Biochemist: The target is an NAD(P)H-dependent oxidoreductase from Actinomycetota: MAEMIKIVGFSGSLRRGSYNSALLRLAPEVVPEGAELELVSLSDIPFYNGDVEDAGMPAPVAAFRAKLVAADALLISTPEYNSSVPAVLKNAIDWASRGPDSPLAGKTAALMGGGGGFGSYRSQSHLRDVLRNAGVFELPSPAVQVRGIWNKFDENLELQDPRIRDRVEALLQELVSWTLAMRHHRR

The starting binder is a nanobody: QVQLVESGGGSVQAGGSLRLSCVASGDINENLIVGWFRQAPGKEREGVAALIRSFGSTYYADSVKGRFTVSLDNAKNTVYLQMNSLKPEDTALYYCAANNNGFINFKSAASYDYWGQGTQVTVSA

Computed backbone of the complex, before any changes:
Amino acid sequence: MAEMIKIVGFSGSLRRGSYNSALLRLAPEVVPEGAELELVSLSDIPFYNGDVEDAGMPAPVAAFRAKLVAADALLISTPEYNSSVPAVLKNAIDWASRGPDSPLAGKTAALMGGGGGFGSYRSQSHLRDVLRNAGVFELPSPAVQVRGIWNKFDENLELQDPRIRDRVEALLQELVSWTLAMRHHRR
Amino acid sequence: QVQLVESGGGSVQAGGSLRLSCVASGDINENLIVGWFRQAPGKEREGVAALIRSFGSTYYADSVKGRFTVSLDNAKNTVYLQMNSLKPEDTALYYCAANNNGFINFKSAASYDYWGQGTQVTVSA
């Protein structure tokens, strides 16, 4: 059965002028054959609070979790805030991992992002540990780390360096291949 | 549950412009994606442009990039395709297509659940 690989993409940055959100928005241009991508915003997800969870799962959290249930794979674009994973992204993962039947367990993931001299490398490194503990099979290689990301986009957030689009395309191709491999490997 | 009606097609000389409209009605939600496709005689239907409502992001086939612009008027639930610098090879039947599920492979007709009837664009040399 030739079912489409469903990828859910989200950014660890909420601000309008985000280069990491601009990087995420390149992905629909380069989605490989046999896959499709949904872009999801994390802006409506409240801070995780056990008292809130006990009172009932908030609607934005339930909606986000439902999108993860429907997905085969994740594409995560993350900046590096204070040398680590942005609070918004970590919080979304915390909510998504709650309870039995976490929609994260068993998913594949690919990481990308950018910043200054490290290209969000440390954020991505820390995120790998977070995802591993959540049961996500993240793609070990490649990852996209864009150094000096502000030099890669113009004032309208249009990409000026086509090699970055090529890298995102290659990342998505490997994510699809990885996802298919993990399906066949399990059980 | 989504209905799409295209308009604005016609004949124009090379170098000219046309604006196509697609009015959407029915069960429209924040996950709406609208695509424009075209089909020239004897060819397969091809994706031309797309717009993701929730993000306002737009995507274009290489053959039309820089010449075509897709936009959305939320108040009228109308998607426009502004076609500038038209060439004879742009001659085709143009279709508006949509889905409400948020997933996109904008060049793939299979990604779209709802289709309009098409509007003819003819560009003479």

Where do they meet?

Structural biologist: The site is a patch of target strands, including Lys6 to Val8 and Ala35 to Val40, beside a helix carrying Arg25, Pro28 and Glu29. The nanobody's CDR3 lies against the strands, while CDR2 reaches both strand and helix. Numbering is sequential along each chain, with no antibody scheme. All structures and binding effects here are computed, and none is measured. Each round mutates the reference, meaning the best design so far.

Biochemist: What does p.Tyr59Leu do in CDR2?

Structural biologist: It is predicted to be helpful, and becomes the reference. Binder Tyr59 rests against target Pro28 and Glu29 and hydrogen-bonds to the Arg25 backbone. Leucine gives up that bond but keeps the packing, so a compact nonpolar side chain may suit this helix. Elsewhere, binder Phe103 reaches target Ala70, while binder Ile104 leaves Pro28.

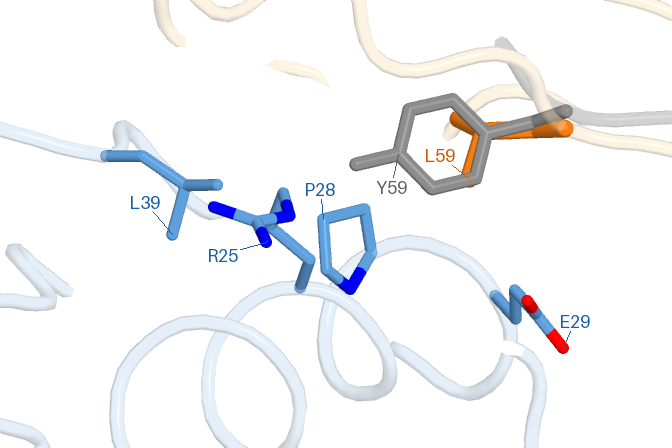
Binder p.Tyr59Leu is shown with the old side chain gray, the new one orange, and target Arg25, Pro28, Glu29 and Leu39 blue. Dashes in these pictures mark polar contacts in a single prediction; the text follows the consensus of the predictions, so the two can differ.

Biochemist: And p.Asn105Val in CDR3?

Structural biologist: That is expected to hurt badly. The asparagine hydrogen-bonds to the target backbone at Val31, Pro32 and Ala35. Valine's side chain cannot make such bonds, which may be why the variant has no reliable placement on the target.

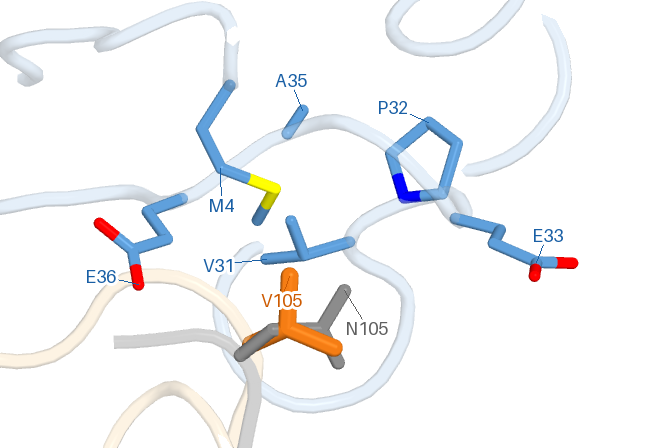
Binder p.Asn105Val is overlaid on the earlier pose, near target Val31, Pro32 and Ala35.

Biochemist: What about p.Asn31Ile in CDR1?

Structural biologist: It is predicted to be harmless but no better, so the reference stays. Binder Asn31 only grazes target Glu38 and Lys67, and isoleucine makes no lasting contact. Binder Phe55 also slips off target Ser41, at no evident cost.

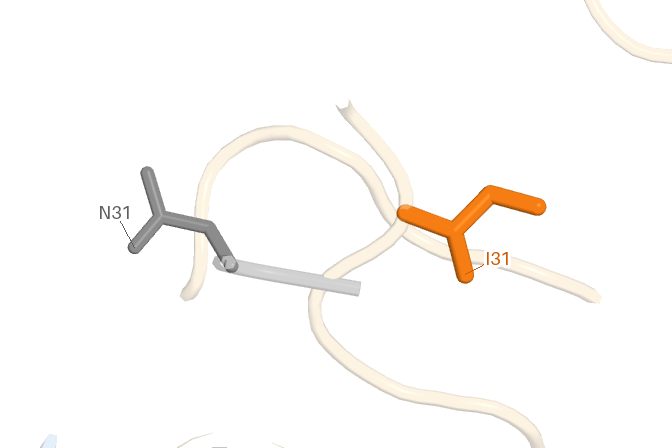
Binder p.Asn31Ile is shown with the old binder laid onto the new pose and no target residue close enough to draw.

Biochemist: How do p.Phe103Val and p.Phe106Asn fare together in CDR3?

Structural biologist: The modelled interaction gets much weaker. Binder Phe103 normally spreads over target Lys6, Val8, Glu36, Leu37, Glu38 and Ala70, while binder Phe106 leans on target Glu29. With both rings gone, the binding geometry is uncertain, and this round cannot divide the blame.

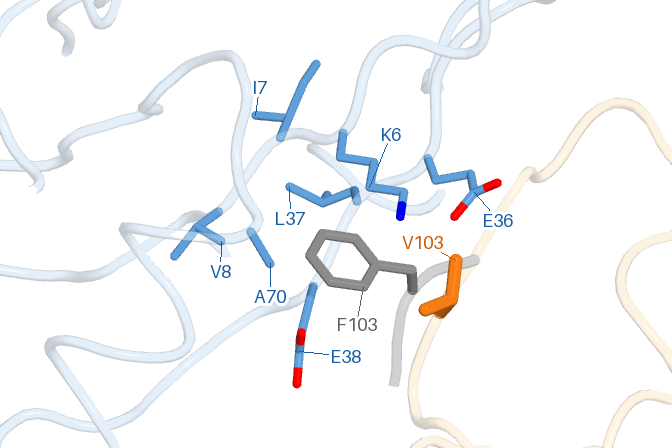
Binder p.Phe103Val is shown among target Lys6 to Val8, Glu36 to Glu38, and Ala70.

Biochemist: And p.Phe103Val alone?

Structural biologist: By itself it is predicted to be very harmful, again leaving no dependable pose. Valine is hydrophobic too, but probably too short to span the strands as the ring does.

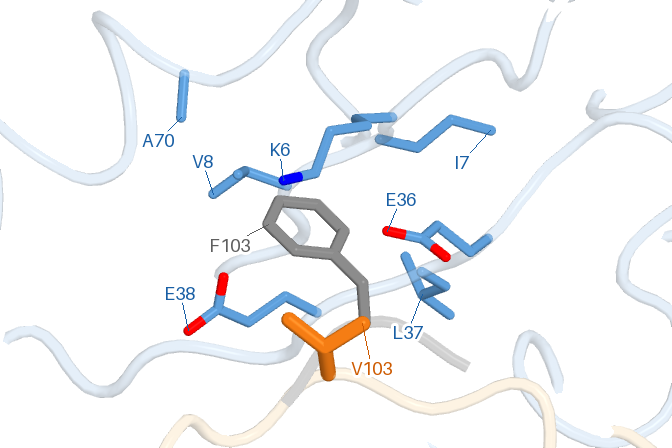
Binder p.Phe103Val appears with target residues including Val8, Leu37 and Ala70.

Biochemist: What happens with p.Asn105Leu?

Structural biologist: Predicted binding weakens sharply, and the nanobody cannot be placed with confidence. Leucine is close to asparagine in size, which suggests that the target backbone around Pro32 needs the amide's hydrogen bonds more than its bulk.

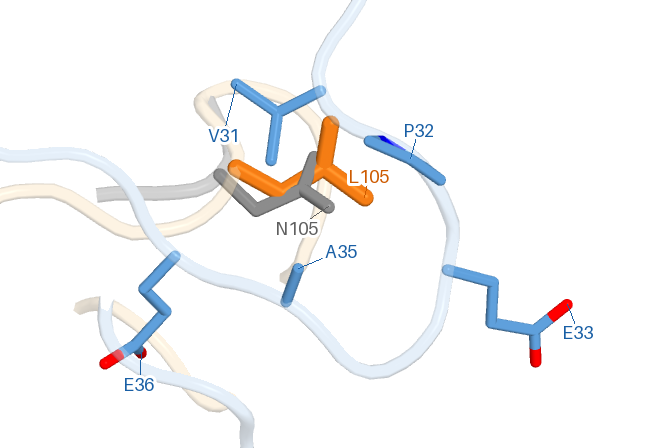
Binder p.Asn105Leu is superimposed on the earlier pose beside target Val31, Pro32 and Ala35.

Biochemist: What of p.Ser57Gly in CDR2 with p.Gly102Val in CDR3?

Structural biologist: The pair is expected to hurt greatly. Binder Ser57 only brushes target Arg25, as binder Gly102 does target Leu37 and Glu38, yet the variant has no trustworthy pose. Those light contacts explain little. A looser CDR2 or a branched residue straining CDR3 could be responsible.

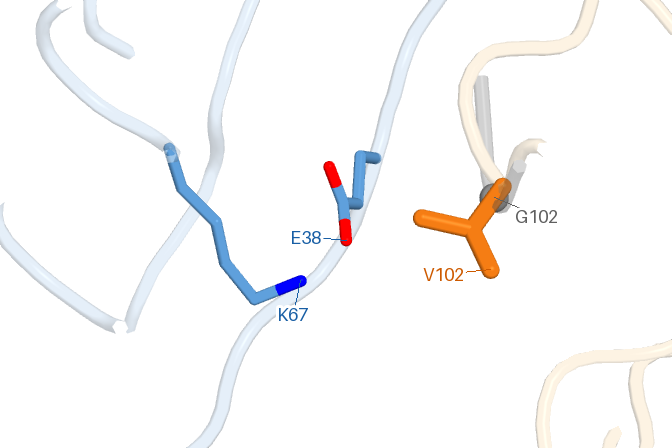
Binder p.Gly102Val is drawn with target Glu38 and Lys67.

Biochemist: How does p.Gly102Asp compare with the reference?

Structural biologist: The modelled interaction is far weaker, with no settled placement. Aspartate would put a negative charge near target Glu38, so repulsion is a plausible cause.

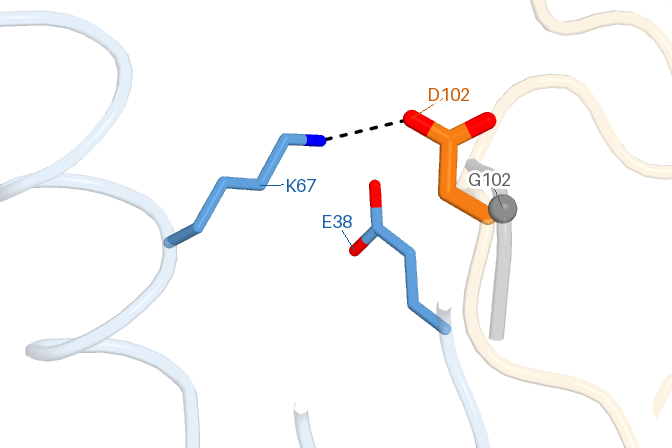
Binder p.Gly102Asp is drawn with target Glu38 and Lys67.

Biochemist: Back in CDR2, what does p.Leu59Asn do?

Structural biologist: It is predicted to be very harmful. Asparagine still meets target Pro28 and Glu29, and adds hydrogen bonds to Glu29 and the Arg25 backbone. Binder Ser57 also settles against Arg25, while binder Phe103 loses target Ala70. The new bonds may not repay the cost of stripping water from a polar group here.

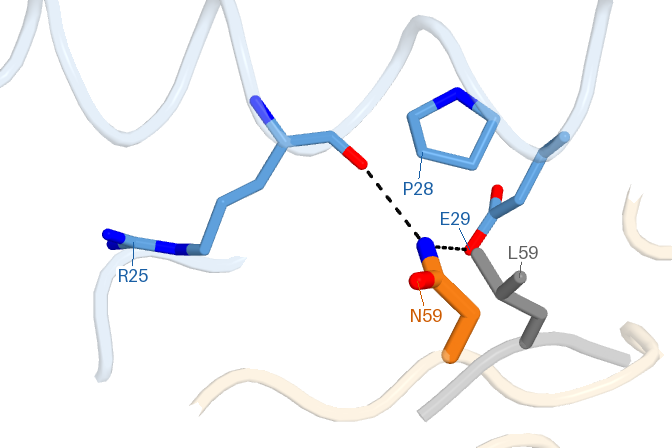
Binder p.Leu59Asn is shown beside target Arg25, Pro28 and Glu29.

Biochemist: And p.Phe103Tyr?

Structural biologist: It is expected to hurt, though less than valine there. Tyrosine keeps target Lys6 and Glu36 to Glu38 but loses Val8 and Ala70, while binder Ile104 regains target Pro28. The added hydroxyl probably fits poorly against the nonpolar part of the patch.

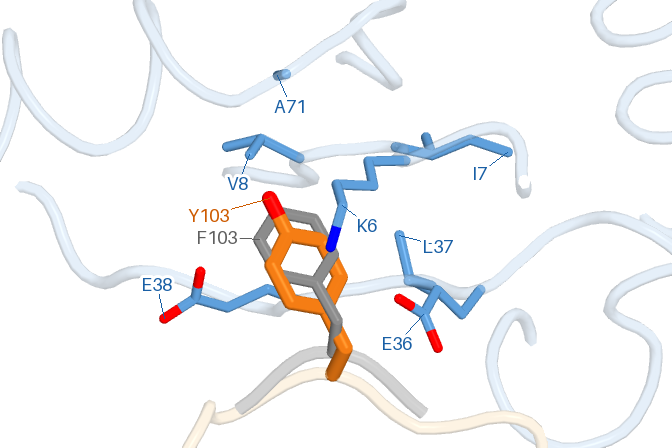
Binder p.Phe103Tyr appears among target Lys6 to Val8, Glu36 to Glu38, and Ala71.

Biochemist: What comes of p.Phe106Met?

Structural biologist: The modelled interaction is essentially unchanged, so the reference keeps Phe106. Methionine preserves the packing against target Glu29, and its backbone bonds to that of Pro28. Binder Ile52, Tyr60 and Ile104 gain contacts with target Leu39, Glu29 and Pro28 respectively, while binder Phe103 loses Ala70. Another large hydrophobic side chain seems an adequate substitute.

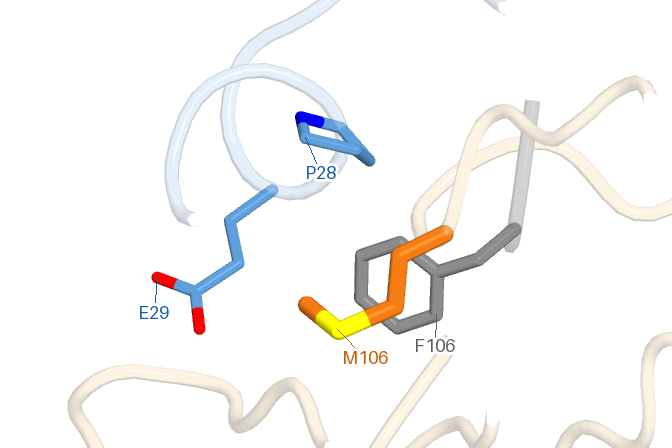
Binder p.Phe106Met is shown with target Pro28 and Glu29.

Biochemist: What about p.Leu32Tyr in CDR1 with p.Ile104Leu in CDR3?

Structural biologist: Together they are expected to help, and both enter the reference. Binder position 32 has no stable target contact before or after. Position 104 keeps its main-chain hydrogen bond with target Leu37, and binder Phe55 loses target Ser41. The contacts do not explain the gain, and neither mutation can be credited alone.

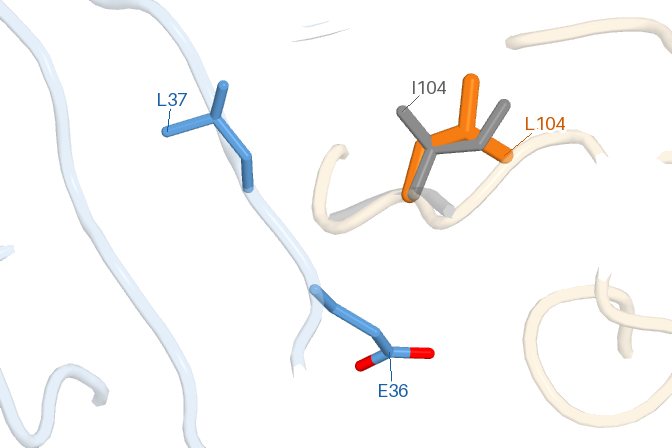
Binder p.Ile104Leu is shown beside target Glu36 and Leu37.

Biochemist: And p.Arg53Ile in CDR2 with p.Asn105Arg?

Structural biologist: That combination is predicted to be very harmful, leaving the pose in doubt. Binder Arg53 has no persistent target contact, whereas Asn105 bonds to the backbone of target Pro32 and Ala35. Suspicion falls on position 105, though this round does not isolate it.

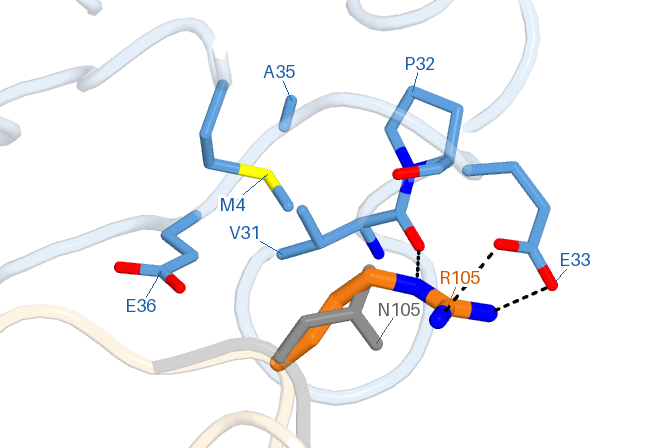
Binder p.Asn105Arg is drawn near target Val31, Pro32, Glu33 and Ala35.

Biochemist: What does p.Gly102Lys do?

Structural biologist: The modelled interaction gets stronger, making this the reference. Lysine lies against target Glu38, which glycine hardly reaches. The backbone of binder Tyr60 also bonds to target Glu29, and binder Phe103 extends to target Ala71. Given the aspartate result, a positive charge near Glu38 may be useful, although the predicted contact is packing rather than a salt bridge.

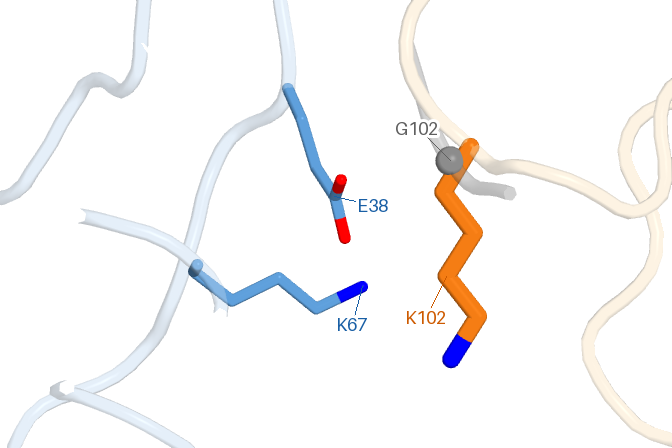
Binder p.Gly102Lys is drawn with target Glu38 and Lys67.

Biochemist: How does p.Asn105Arg fare on its own?

Structural biologist: It is expected to hurt severely even with binder Arg53 intact, and no convincing pose emerges. Arginine can donate hydrogen bonds, but is probably too long to meet the backbone of target Val31, Pro32 and Ala35 as asparagine does.

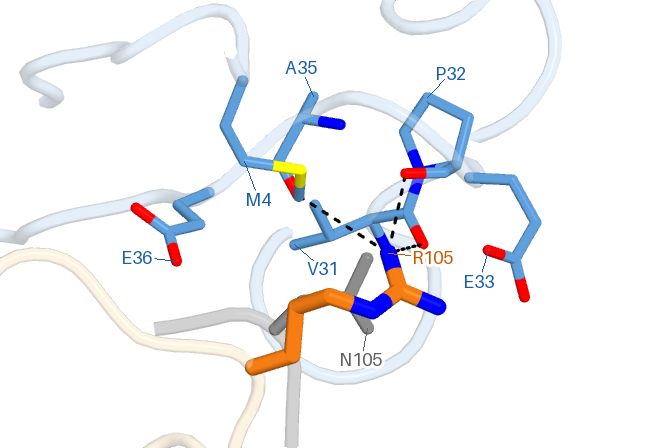
Binder p.Asn105Arg appears with target residues including Val31, Pro32 and Ala35.

Biochemist: And p.Phe106Ala?

Structural biologist: Predicted binding gets much weaker, and the placement becomes unreliable. Alanine removes the ring that covers target Glu29. Since methionine is tolerated, the position seems to need hydrophobic bulk, aromatic or otherwise.

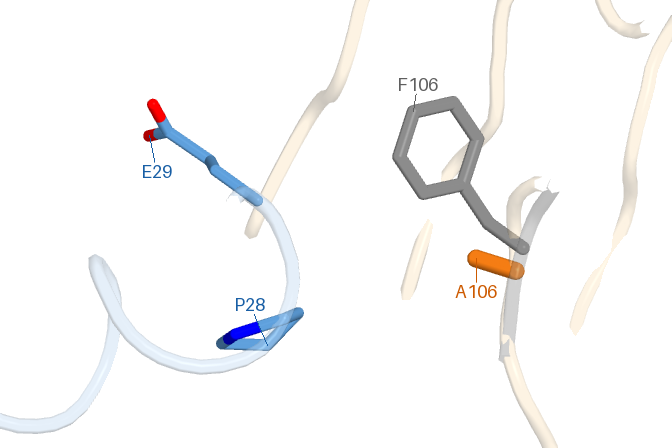
Binder p.Phe106Ala is shown with target Pro28 and Glu29.

Biochemist: What about p.Leu59Tyr, which restores the starting residue?

Structural biologist: The reversal is predicted to be very harmful. Tyrosine recovers its bond to the target Arg25 backbone and still touches Pro28 and Glu29. Binder Phe106 gains Pro28, but binder Tyr60 loses its backbone bond to Glu29. Both residues that bond to Arg25 from here fare worse than leucine, suggesting that nonpolar fit matters more.

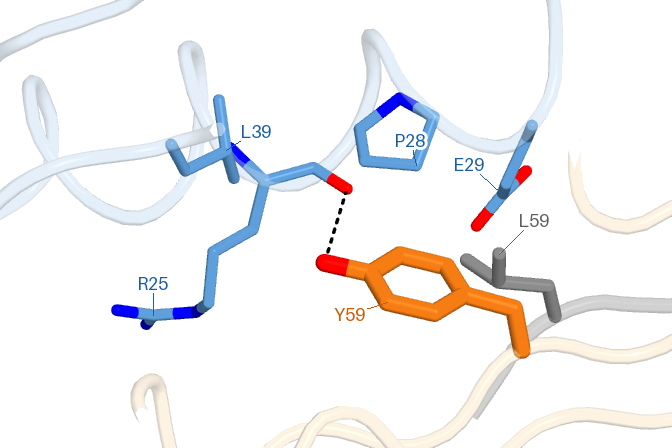
Binder p.Leu59Tyr is shown beside target Arg25, Pro28, Glu29 and Leu39.

Biochemist: What does p.Asn101Thr do in CDR3?

Structural biologist: It is expected to hurt a great deal. Asparagine only skims target Glu38 and Lys67, and threonine makes no consistent contact. So small a difference does not explain the loss; an effect on loop shape is one possibility.

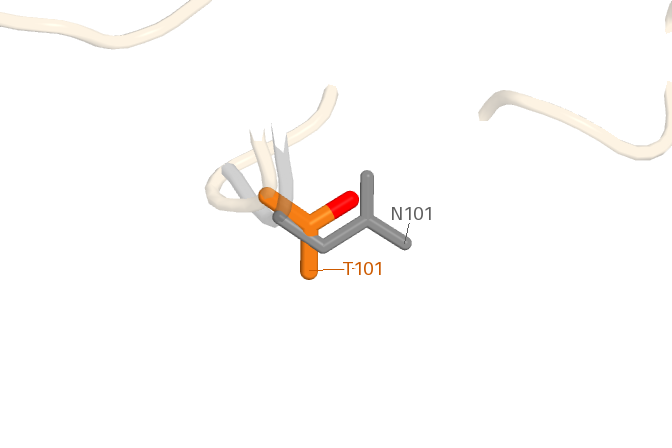
Binder p.Asn101Thr is shown with no target residue near enough to draw.

Biochemist: Which design comes out best overall?

Structural biologist: The one carrying p.Leu32Tyr, p.Tyr59Leu, p.Gly102Lys and p.Ile104Leu. Its modelled interaction is far stronger than the starting design's, and its interface is confidently predicted. Its sequence is: QVQLVESGGGSVQAGGSLRLSCVASGDINENYIVGWFRQAPGKEREGVAALIRSFGSTLYADSVKGRFTVSLDNAKNTVYLQMNSLKPEDTALYYCAANNNKFLNFKSAASYDYWGQGTQVTVSA

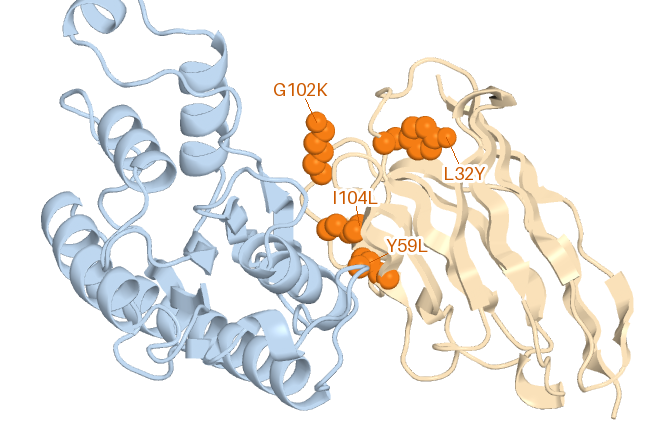
The whole final complex shows the target pale blue, the binder pale orange, and the side chains that differ from the start as orange spheres.

Biochemist: So what does this target want from a binder?

Structural biologist: The predictions favor a CDR3 with phenylalanine at 103 to cover the target strands, asparagine at 105 to bond to the backbone around target Pro32, and a large hydrophobic residue at 106 against target Glu29. They prefer lysine at 102 beside target Glu38 and, in CDR2, leucine at 59 against the helix. Binder Leu104 holds target Leu37 through its backbone, and is supported as a change only together with Tyr32.

Around that core, binder Phe55 covers target Arg25 and Leu39 to Ser41, and binder Ser111 bonds to target Glu36. Framework Asp62 and Lys65 form salt bridges with target Arg165 and Glu29 respectively, though no round tests these surrounding positions.

The predictions argue against replacing binder Asn105, shrinking 103 or 106 to a small residue, adding a hydroxyl at 103, or placing aspartate at 102 or threonine at 101. At 59, they favor keeping nonpolar packing over adding hydrogen bonds.